Nanobody variants against a Polaribacter EF-hand domain-containing protein

The target is an EF-hand domain-containing protein from Polaribacter, possibly a single domain of it.

Target sequence: MGAKESILRKIRILITNQFDTPEEAFSFFDSDKDGRLKVSEIKRLLKDAEVNGFLRGIVASELLKGYDNSGDDTINWEEFKIAISELERDL

Starting nanobody (VHH), numbered sequentially along the chain: QLQLVESGGGLVQAGGSMRLSCAASGSIVVIIMGWHRQAPGKQRELVAAILNENTNYDDSVKGRFTISRDNTKNTVYLQMNSLKVEDTAVYYCARISLLGPELNYWGQGTQVTVSS

Predicted starting complex, target first:
């Protein structure tokens, strides 16, 4: 299992345990409601998903690299939502 | 299974420099690699980690140690400068699992001894 899949699994567990939908989770962490998660919001999400603090910055940067199409240091919600939804159990 | 072989350890005077190498039997591109160290009577502690171009360091080594990699050689390096006696430890290369340290892959370790 690669680092990306492990990260998404931990985020999926957080969403399942703490929220009713991925939209609710994203809205909770998207403090300024611009449809994008900033680095600080990604780090907070990773902390709540129990990603080790030493690795959290590295993980946040890799998520940005994978999903930051515009290069503005935010995660595009639509692609992130799709990735999380592809990992969901059949609901 | 990924196999890891460390080299480059030995004896060095305080203030000196040393470079450790970790040769991996497979690709390191998509995995987290790190260096841990274990001093006598202490637990193994993570001192540097790398994933692609992203790095982090323990505060005790920040500014003195540099982790890097060469993907064409499947090798991770630890450049250690301004060495202190307290850096004396066995240094382990690891493939780090986000699922817990019990799932890490470890090298056999290389001894670094810093004399005053």
């Amino acid at each position: 299992m690669g680092a990306k899949e492990s990260i998404l699994r931990k985020i999926r567990i957080l969403i399942t345990n703490q929220f009713d939908t991925p939209e609710e989770a994203f809205s909770f962490f998207d403090s300024d409601k611009d449809g994008r998660l900033k680095v600080s919001e990604i780090k907070r999400l990773l902390k709540d998903a129990e990603v080790n603090g030493f690795l959290r910055g590295i993980v946040a940067s890799e998520l940005l690299k994978g999903y930051d199409n515009s290069g503005d240091d935010t995660i595009n919600w639509e692609e992130f939502k799709i990735a999380i939804s592809e990992l969901e159990r059949d609901l | 299974q990924l196999q890891l072989v460390e080299s480059g350890g030995g004896l060095v005077q305080a203030g000196g420099s040393m470079r450790l190498s970790c040769a991996a039997s497979g690709s390191i591109v998509v995995i987290i690699m790190g260096w841990h160290r274990q001093a006598p009577g202490k637990q193994r502690e993570l001192v540097a980690a790398i994933l692609n171009e992203n790095t982090n360091y323990d505060d005790s080594v920040k500014g003195r140690f540099t982790i890097s990699r060469d993907n064409t050689k499947n090798t991770v390096y630890l450049q250690m400068n301004s060495l202190k006696v307290e850096d004396t430890a066995v240094y382990y290369c690891a493939r780090i699992s986000l699922l817990g340290p019990e799932l890490n892959y470890w090298g056999q370790g290389t001894q670094v001894t810093v004399s005053s």

All structures and binding outcomes here come from computation, and none has been measured.

Trial 1. Binder N56, in CDR2, rests against target F54 and hydrogen-bonds to its backbone. What happens when N56F puts an aromatic ring there? Result: The swap is predicted to destabilize the complex, so the starting design stays. The variant cannot be placed reliably on the target, and one possible reason is that the rigid ring is too bulky for this spot.

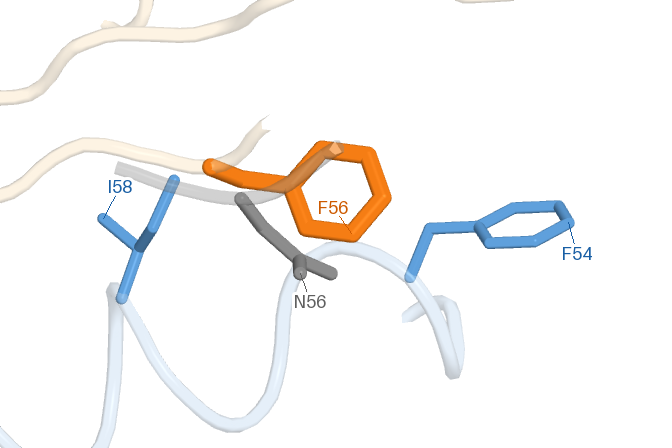
N56F beside target F54 and I58, with the old side chain gray, the new one orange and target residues blue. Throughout, dashed lines are the polar contacts of just the one model drawn; the description keeps to bonds found in a majority of the models.

Trial 2. Binder N54, also in CDR2, lies against target I58 and S61. How does the same substitution fare here, as N54F? Result: It is superior by the score and becomes the best design so far. The ring keeps both contacts and reaches target E62 and K65, probably helping by covering more of the helix, including the carbon stems of those charged side chains.

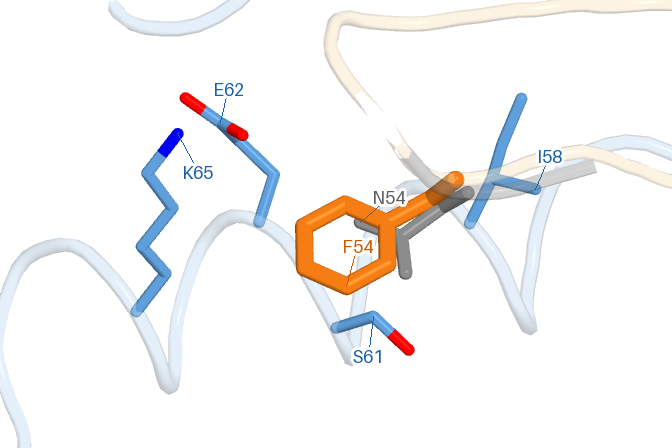
N54F with target I58, S61, E62 and K65.

Trial 3. In CDR3, binder L99 only grazes target K10. Does the smaller, more polar side chain of L99T matter? Result: The score is about level, and leucine stays. Threonine also just brushes K10, while binder L98 gains contact with target K10 and loses target V59. One marginal contact seems to have replaced another.

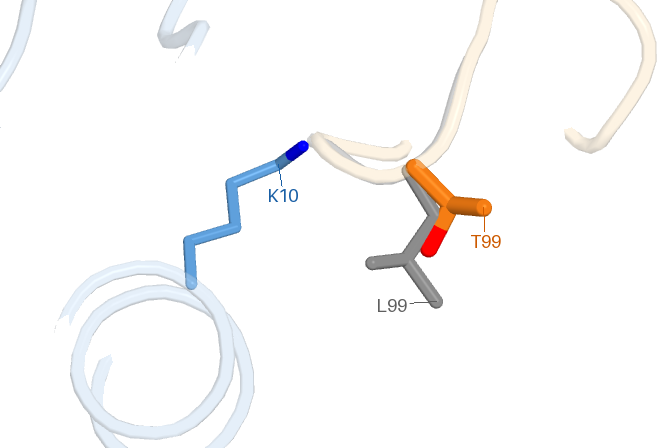
L99T next to target K10.

Trial 4. Binder Y57, in CDR2, makes only glancing contact with target F54. What does removing its hydroxyl with Y57F do? Result: Predicted stability is essentially unchanged, and the swap is not kept. The ring remains at the fringe, suggesting that the hydroxyl contributes little. Binder N56 picks up contact with target I58, to no evident benefit.

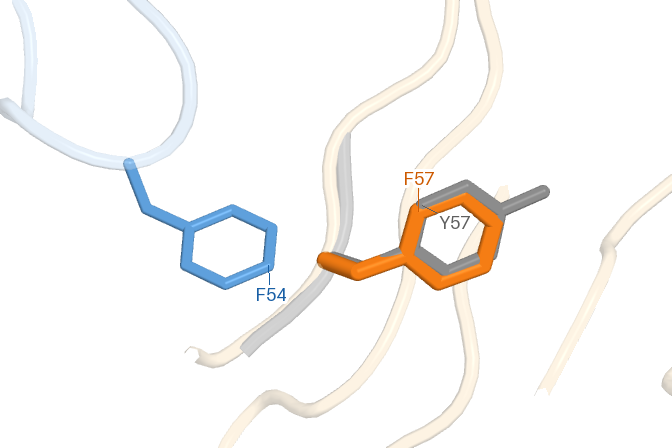
Y57F near target F54.

Trial 5. Binder L98, in CDR3, nestles among target S6, I7, L55 and V59, and its backbone hydrogen-bonds to target K10. What follows from L98S? Result: The variant is inferior by the score and is set aside. No dependable bound arrangement emerges. A small, polar serine probably cannot fill the largely nonpolar space between these helices.

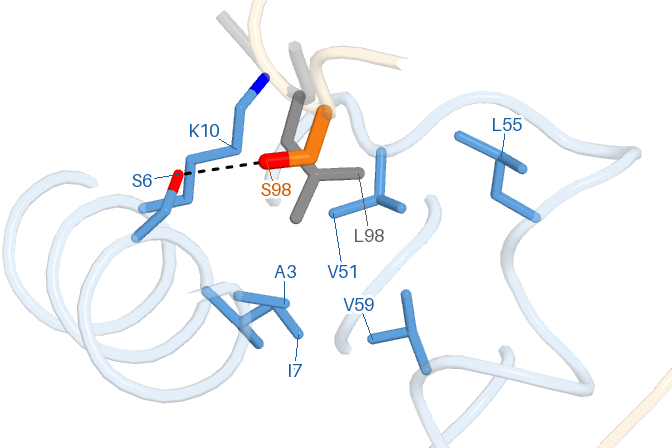
L98S among target A3, S6, I7, K10, V51, L55 and V59.

Trial 6. Back at binder N56, which contacts target F54 and bonds to its backbone, what if N56Q lengthens the side chain by one carbon? Result: The swap makes little difference to the score, so asparagine remains. Glutamine still leans on target F54, but the hydrogen bond disappears, as does binder A49's contact with that residue. This suggests that the bond is dispensable while position 56 still packs.

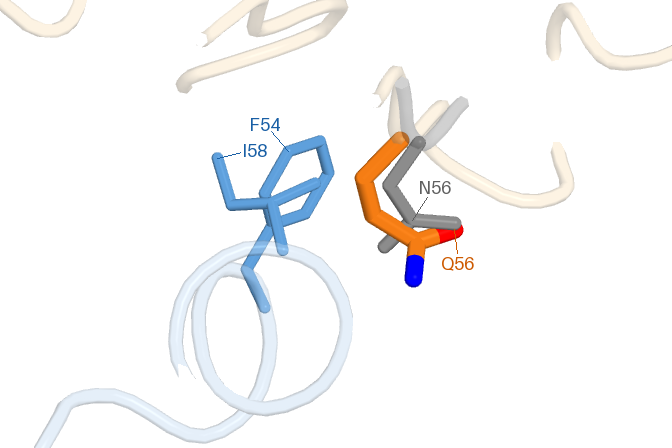
N56Q with target F54 and I58.

Trial 7. Binder I50, in CDR2, scarcely reaches target I58. How does the much larger side chain of I50W do? Result: It is predicted to destabilize the complex greatly and is dropped. With no trustworthy placement of the variant, contacts cannot explain this. Tryptophan might distort CDR2, where the neighbouring L51 and N52 meet the target.

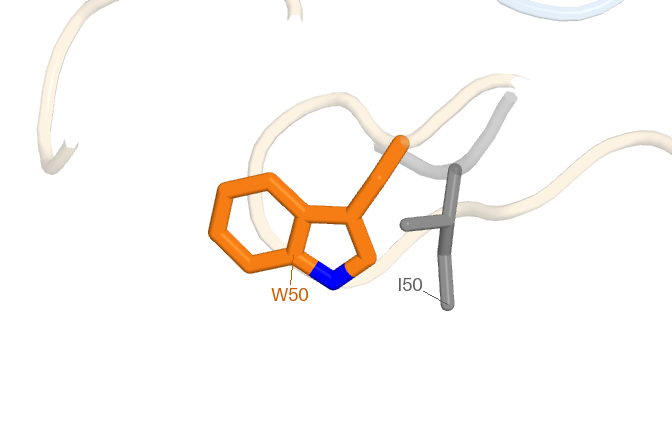
I50W, with no target residue close enough to be drawn.

Trial 8. Binder L98 sits against target S6, I7, L55 and V59. What if L98Y gives it a larger, aromatic side chain? Result: This variant is far inferior by the score, and leucine is retained. Its position on the target is uncertain, but tyrosine plausibly overfills the site. Together with serine, it points to a need for a medium-sized nonpolar residue.

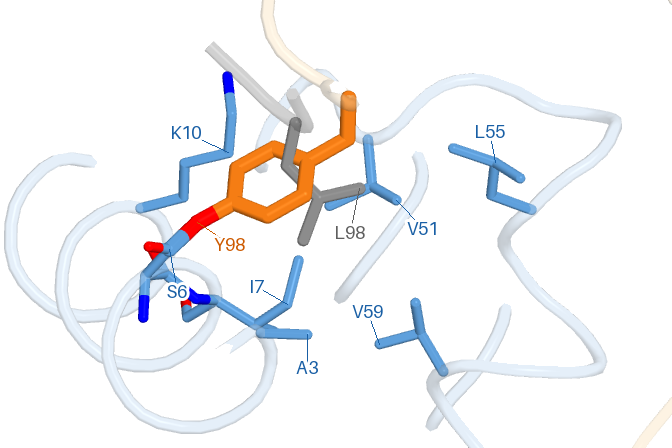
L98Y among target A3, S6, I7, K10, V51, L55 and V59.

Trial 9. In CDR1, binder I31 skims target M1 and A3. What does tyrosine do here, in I31Y? Result: The swap is predicted to stabilize the complex and joins N54F in the best design so far. Tyrosine lies against target G2, whose lack of a side chain may let the ring approach the backbone closely. Binder N56 also gains contact with target I58, while binder R95 loses a hydrogen bond to the backbone of target M1.

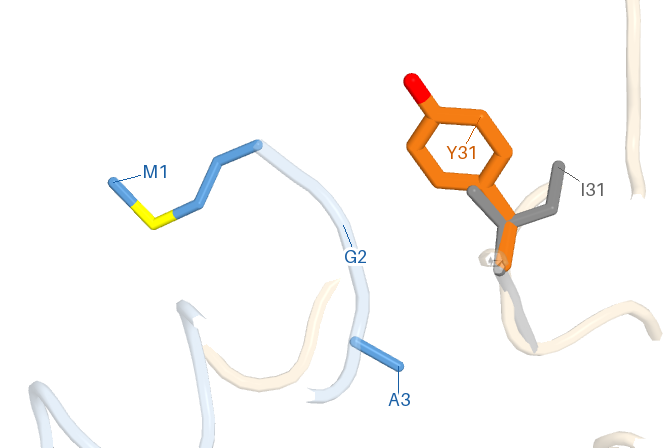
I31Y beside target M1, G2 and A3.

Trial 10. The binder's F54 spans target I58, S61, E62 and K65. How does a branched nonpolar side chain compare, in F54I? Result: By the score it is far inferior, so phenylalanine stays. Isoleucine touches only I58 and S61, as asparagine did. Reach along the helix appears to matter more than nonpolar character alone.

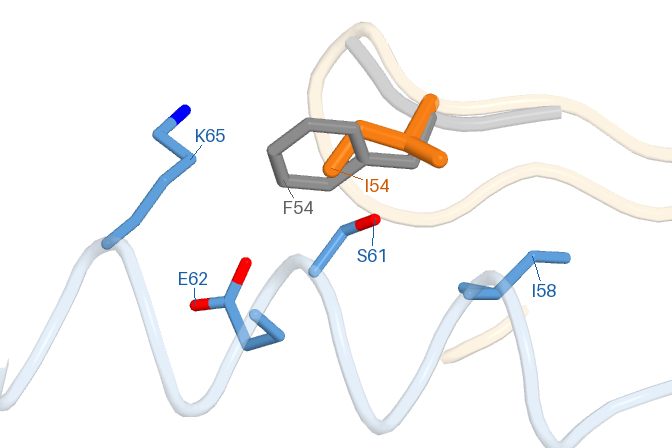
F54I with target I58, S61, E62 and K65.

Trial 11. With binder F54 still covering that stretch from target I58 to K65, what does an added hydroxyl do in F54Y? Result: The two designs are comparable by the score, and phenylalanine is kept. Tyrosine touches the same residues, supporting the idea that the ring does the work.

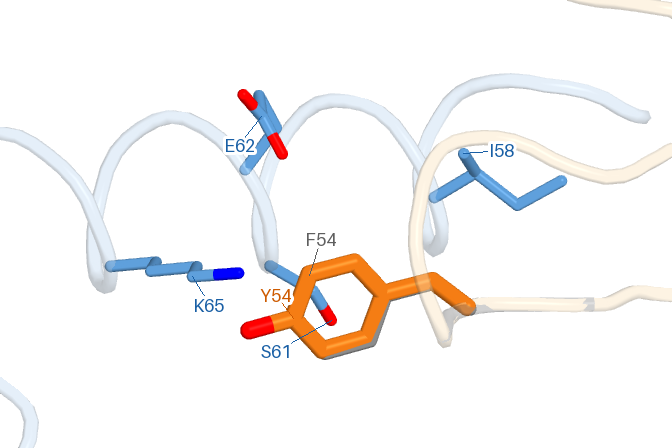
F54Y with target I58, S61, E62 and K65.

Trial 12. Binder N52, in CDR2, hydrogen-bonds to target E62. What comes of N52L, similar in size but nonpolar? Result: A large destabilization is predicted, and the swap is discarded. Leucine only brushes target E62 and K65, and binder L51 and N56 both lose their packing against target I58. Leucine's side chain cannot donate a hydrogen bond to the carboxylate, and that bond may help seat the whole loop.

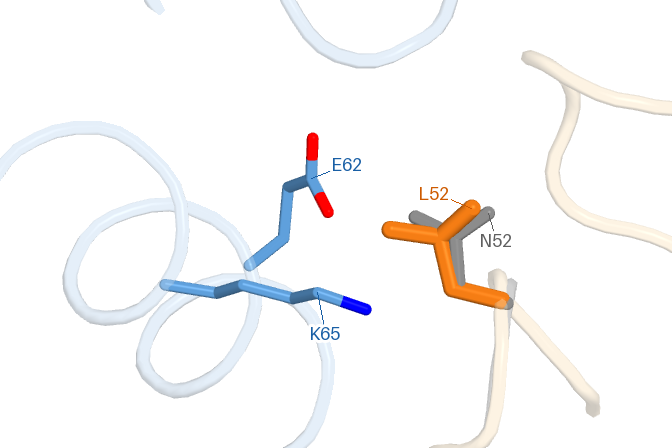
N52L near target E62 and K65.

Trial 13. Binder Y57 lies just within reach of target F54. What if Y57Q replaces its ring with a flexible amide? Result: The score hardly moves, and tyrosine stays. Glutamine makes the same faint contact, so neither ring nor hydroxyl seems important to this interface.

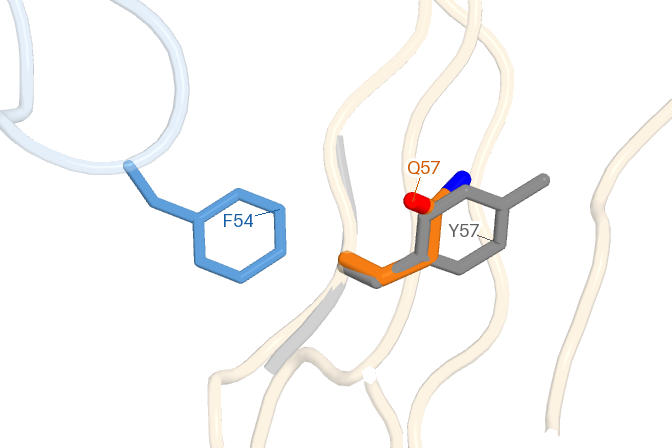
Y57Q near target F54.

Trial 14. Binder A49, in CDR2, sets its methyl group against target F54. How does the longer, charged side chain of A49E fare? Result: It is predicted to destabilize the complex severely, and alanine remains. The prediction settles on no reliable binding geometry. Glutamate probably crowds the target's ring and puts a charge where water cannot easily reach it.

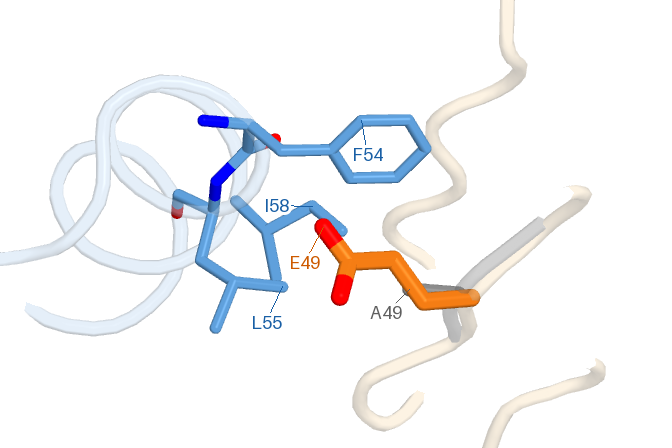
A49E laid onto the earlier design's pose, with target F54, L55 and I58.

Trial 15. In the best design so far, binder L99 now rests against target R9 and K10. What does a negative charge do here, in L99D? Result: The variant is superior by the score, and the swap is carried forward. Aspartate forms salt bridges with both residues, while binder L98 gains packing against target K10 and loses it against L55 and V59. Charge pairing is the likely benefit, something neutral threonine could not offer in the earlier background.

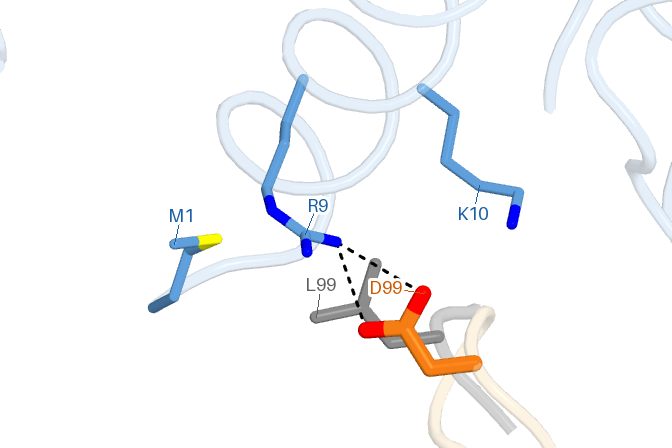
L99D with target M1, R9 and K10.

Trial 16. Binder N56 now touches target F54 and I58, still bonding to the former's backbone. What happens when N56G removes its side chain? Result: The swap is inferior by the score and is not adopted. Glycine hardly reaches either residue, and binder A49 loses contact with target F54. Glutamine gave up that contact and the hydrogen bond without penalty, so lost packing at position 56, or a floppier loop, is the likelier cause.

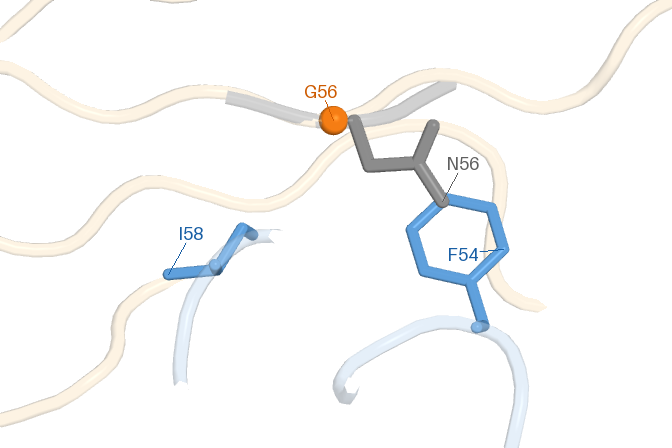
N56G with target F54 and I58.

The best design overall carries I31Y, N54F and L99D, and is far superior to the start by the score.

Final sequence: QLQLVESGGGLVQAGGSMRLSCAASGSIVVYIMGWHRQAPGKQRELVAAILNEFTNYDDSVKGRFTISRDNTKNTVYLQMNSLKVEDTAVYYCARISLDGPELNYWGQGTQVTVSS

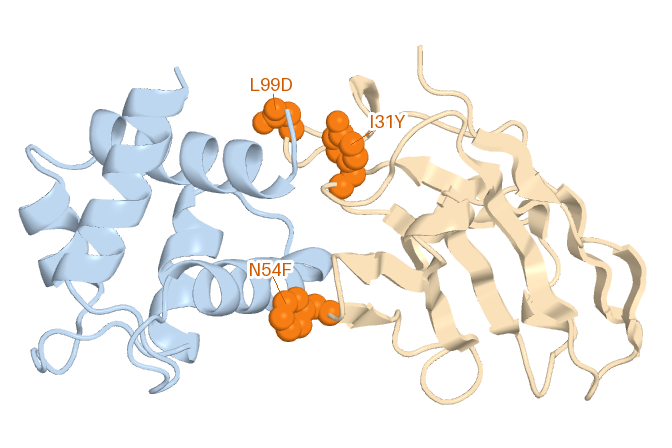
The whole final complex, with the target pale blue, the binder pale orange and side chains that differ from the start as orange spheres.

What does this target want from a binder? In the confidently modelled final interface, CDR2 covers the target's helical surface from F54 to K65. The predictions favor an aromatic ring at binder position 54, a hydrogen-bond donor such as asparagine at 52, a small residue at 49 and a medium-sized amide at 56. In CDR3 they favor leucine at 98, against target S6, I7 and K10, and an acidic residue at 99, facing target R9 and K10. In CDR1 they favor tyrosine at 31, over target G2.

Other modelled contacts go untested by these swaps. Binder V30 and I32 meet target A3, binder framework residue L46 meets target F54, binder L51 touches target A3, I58 and E62, and binder E53 forms a salt bridge with target K65.

Binder position 57 tolerates both substitutions tried. The predictions disfavor glutamate at 49, tryptophan at 50, leucine at 52, shorter side chains at 54, phenylalanine or glycine at 56, and serine or tyrosine at 98. Overall, they favor adding a ring where there is target surface to cover and a charge where it has a partner, while preserving the size and chemistry of side chains that already fit closely.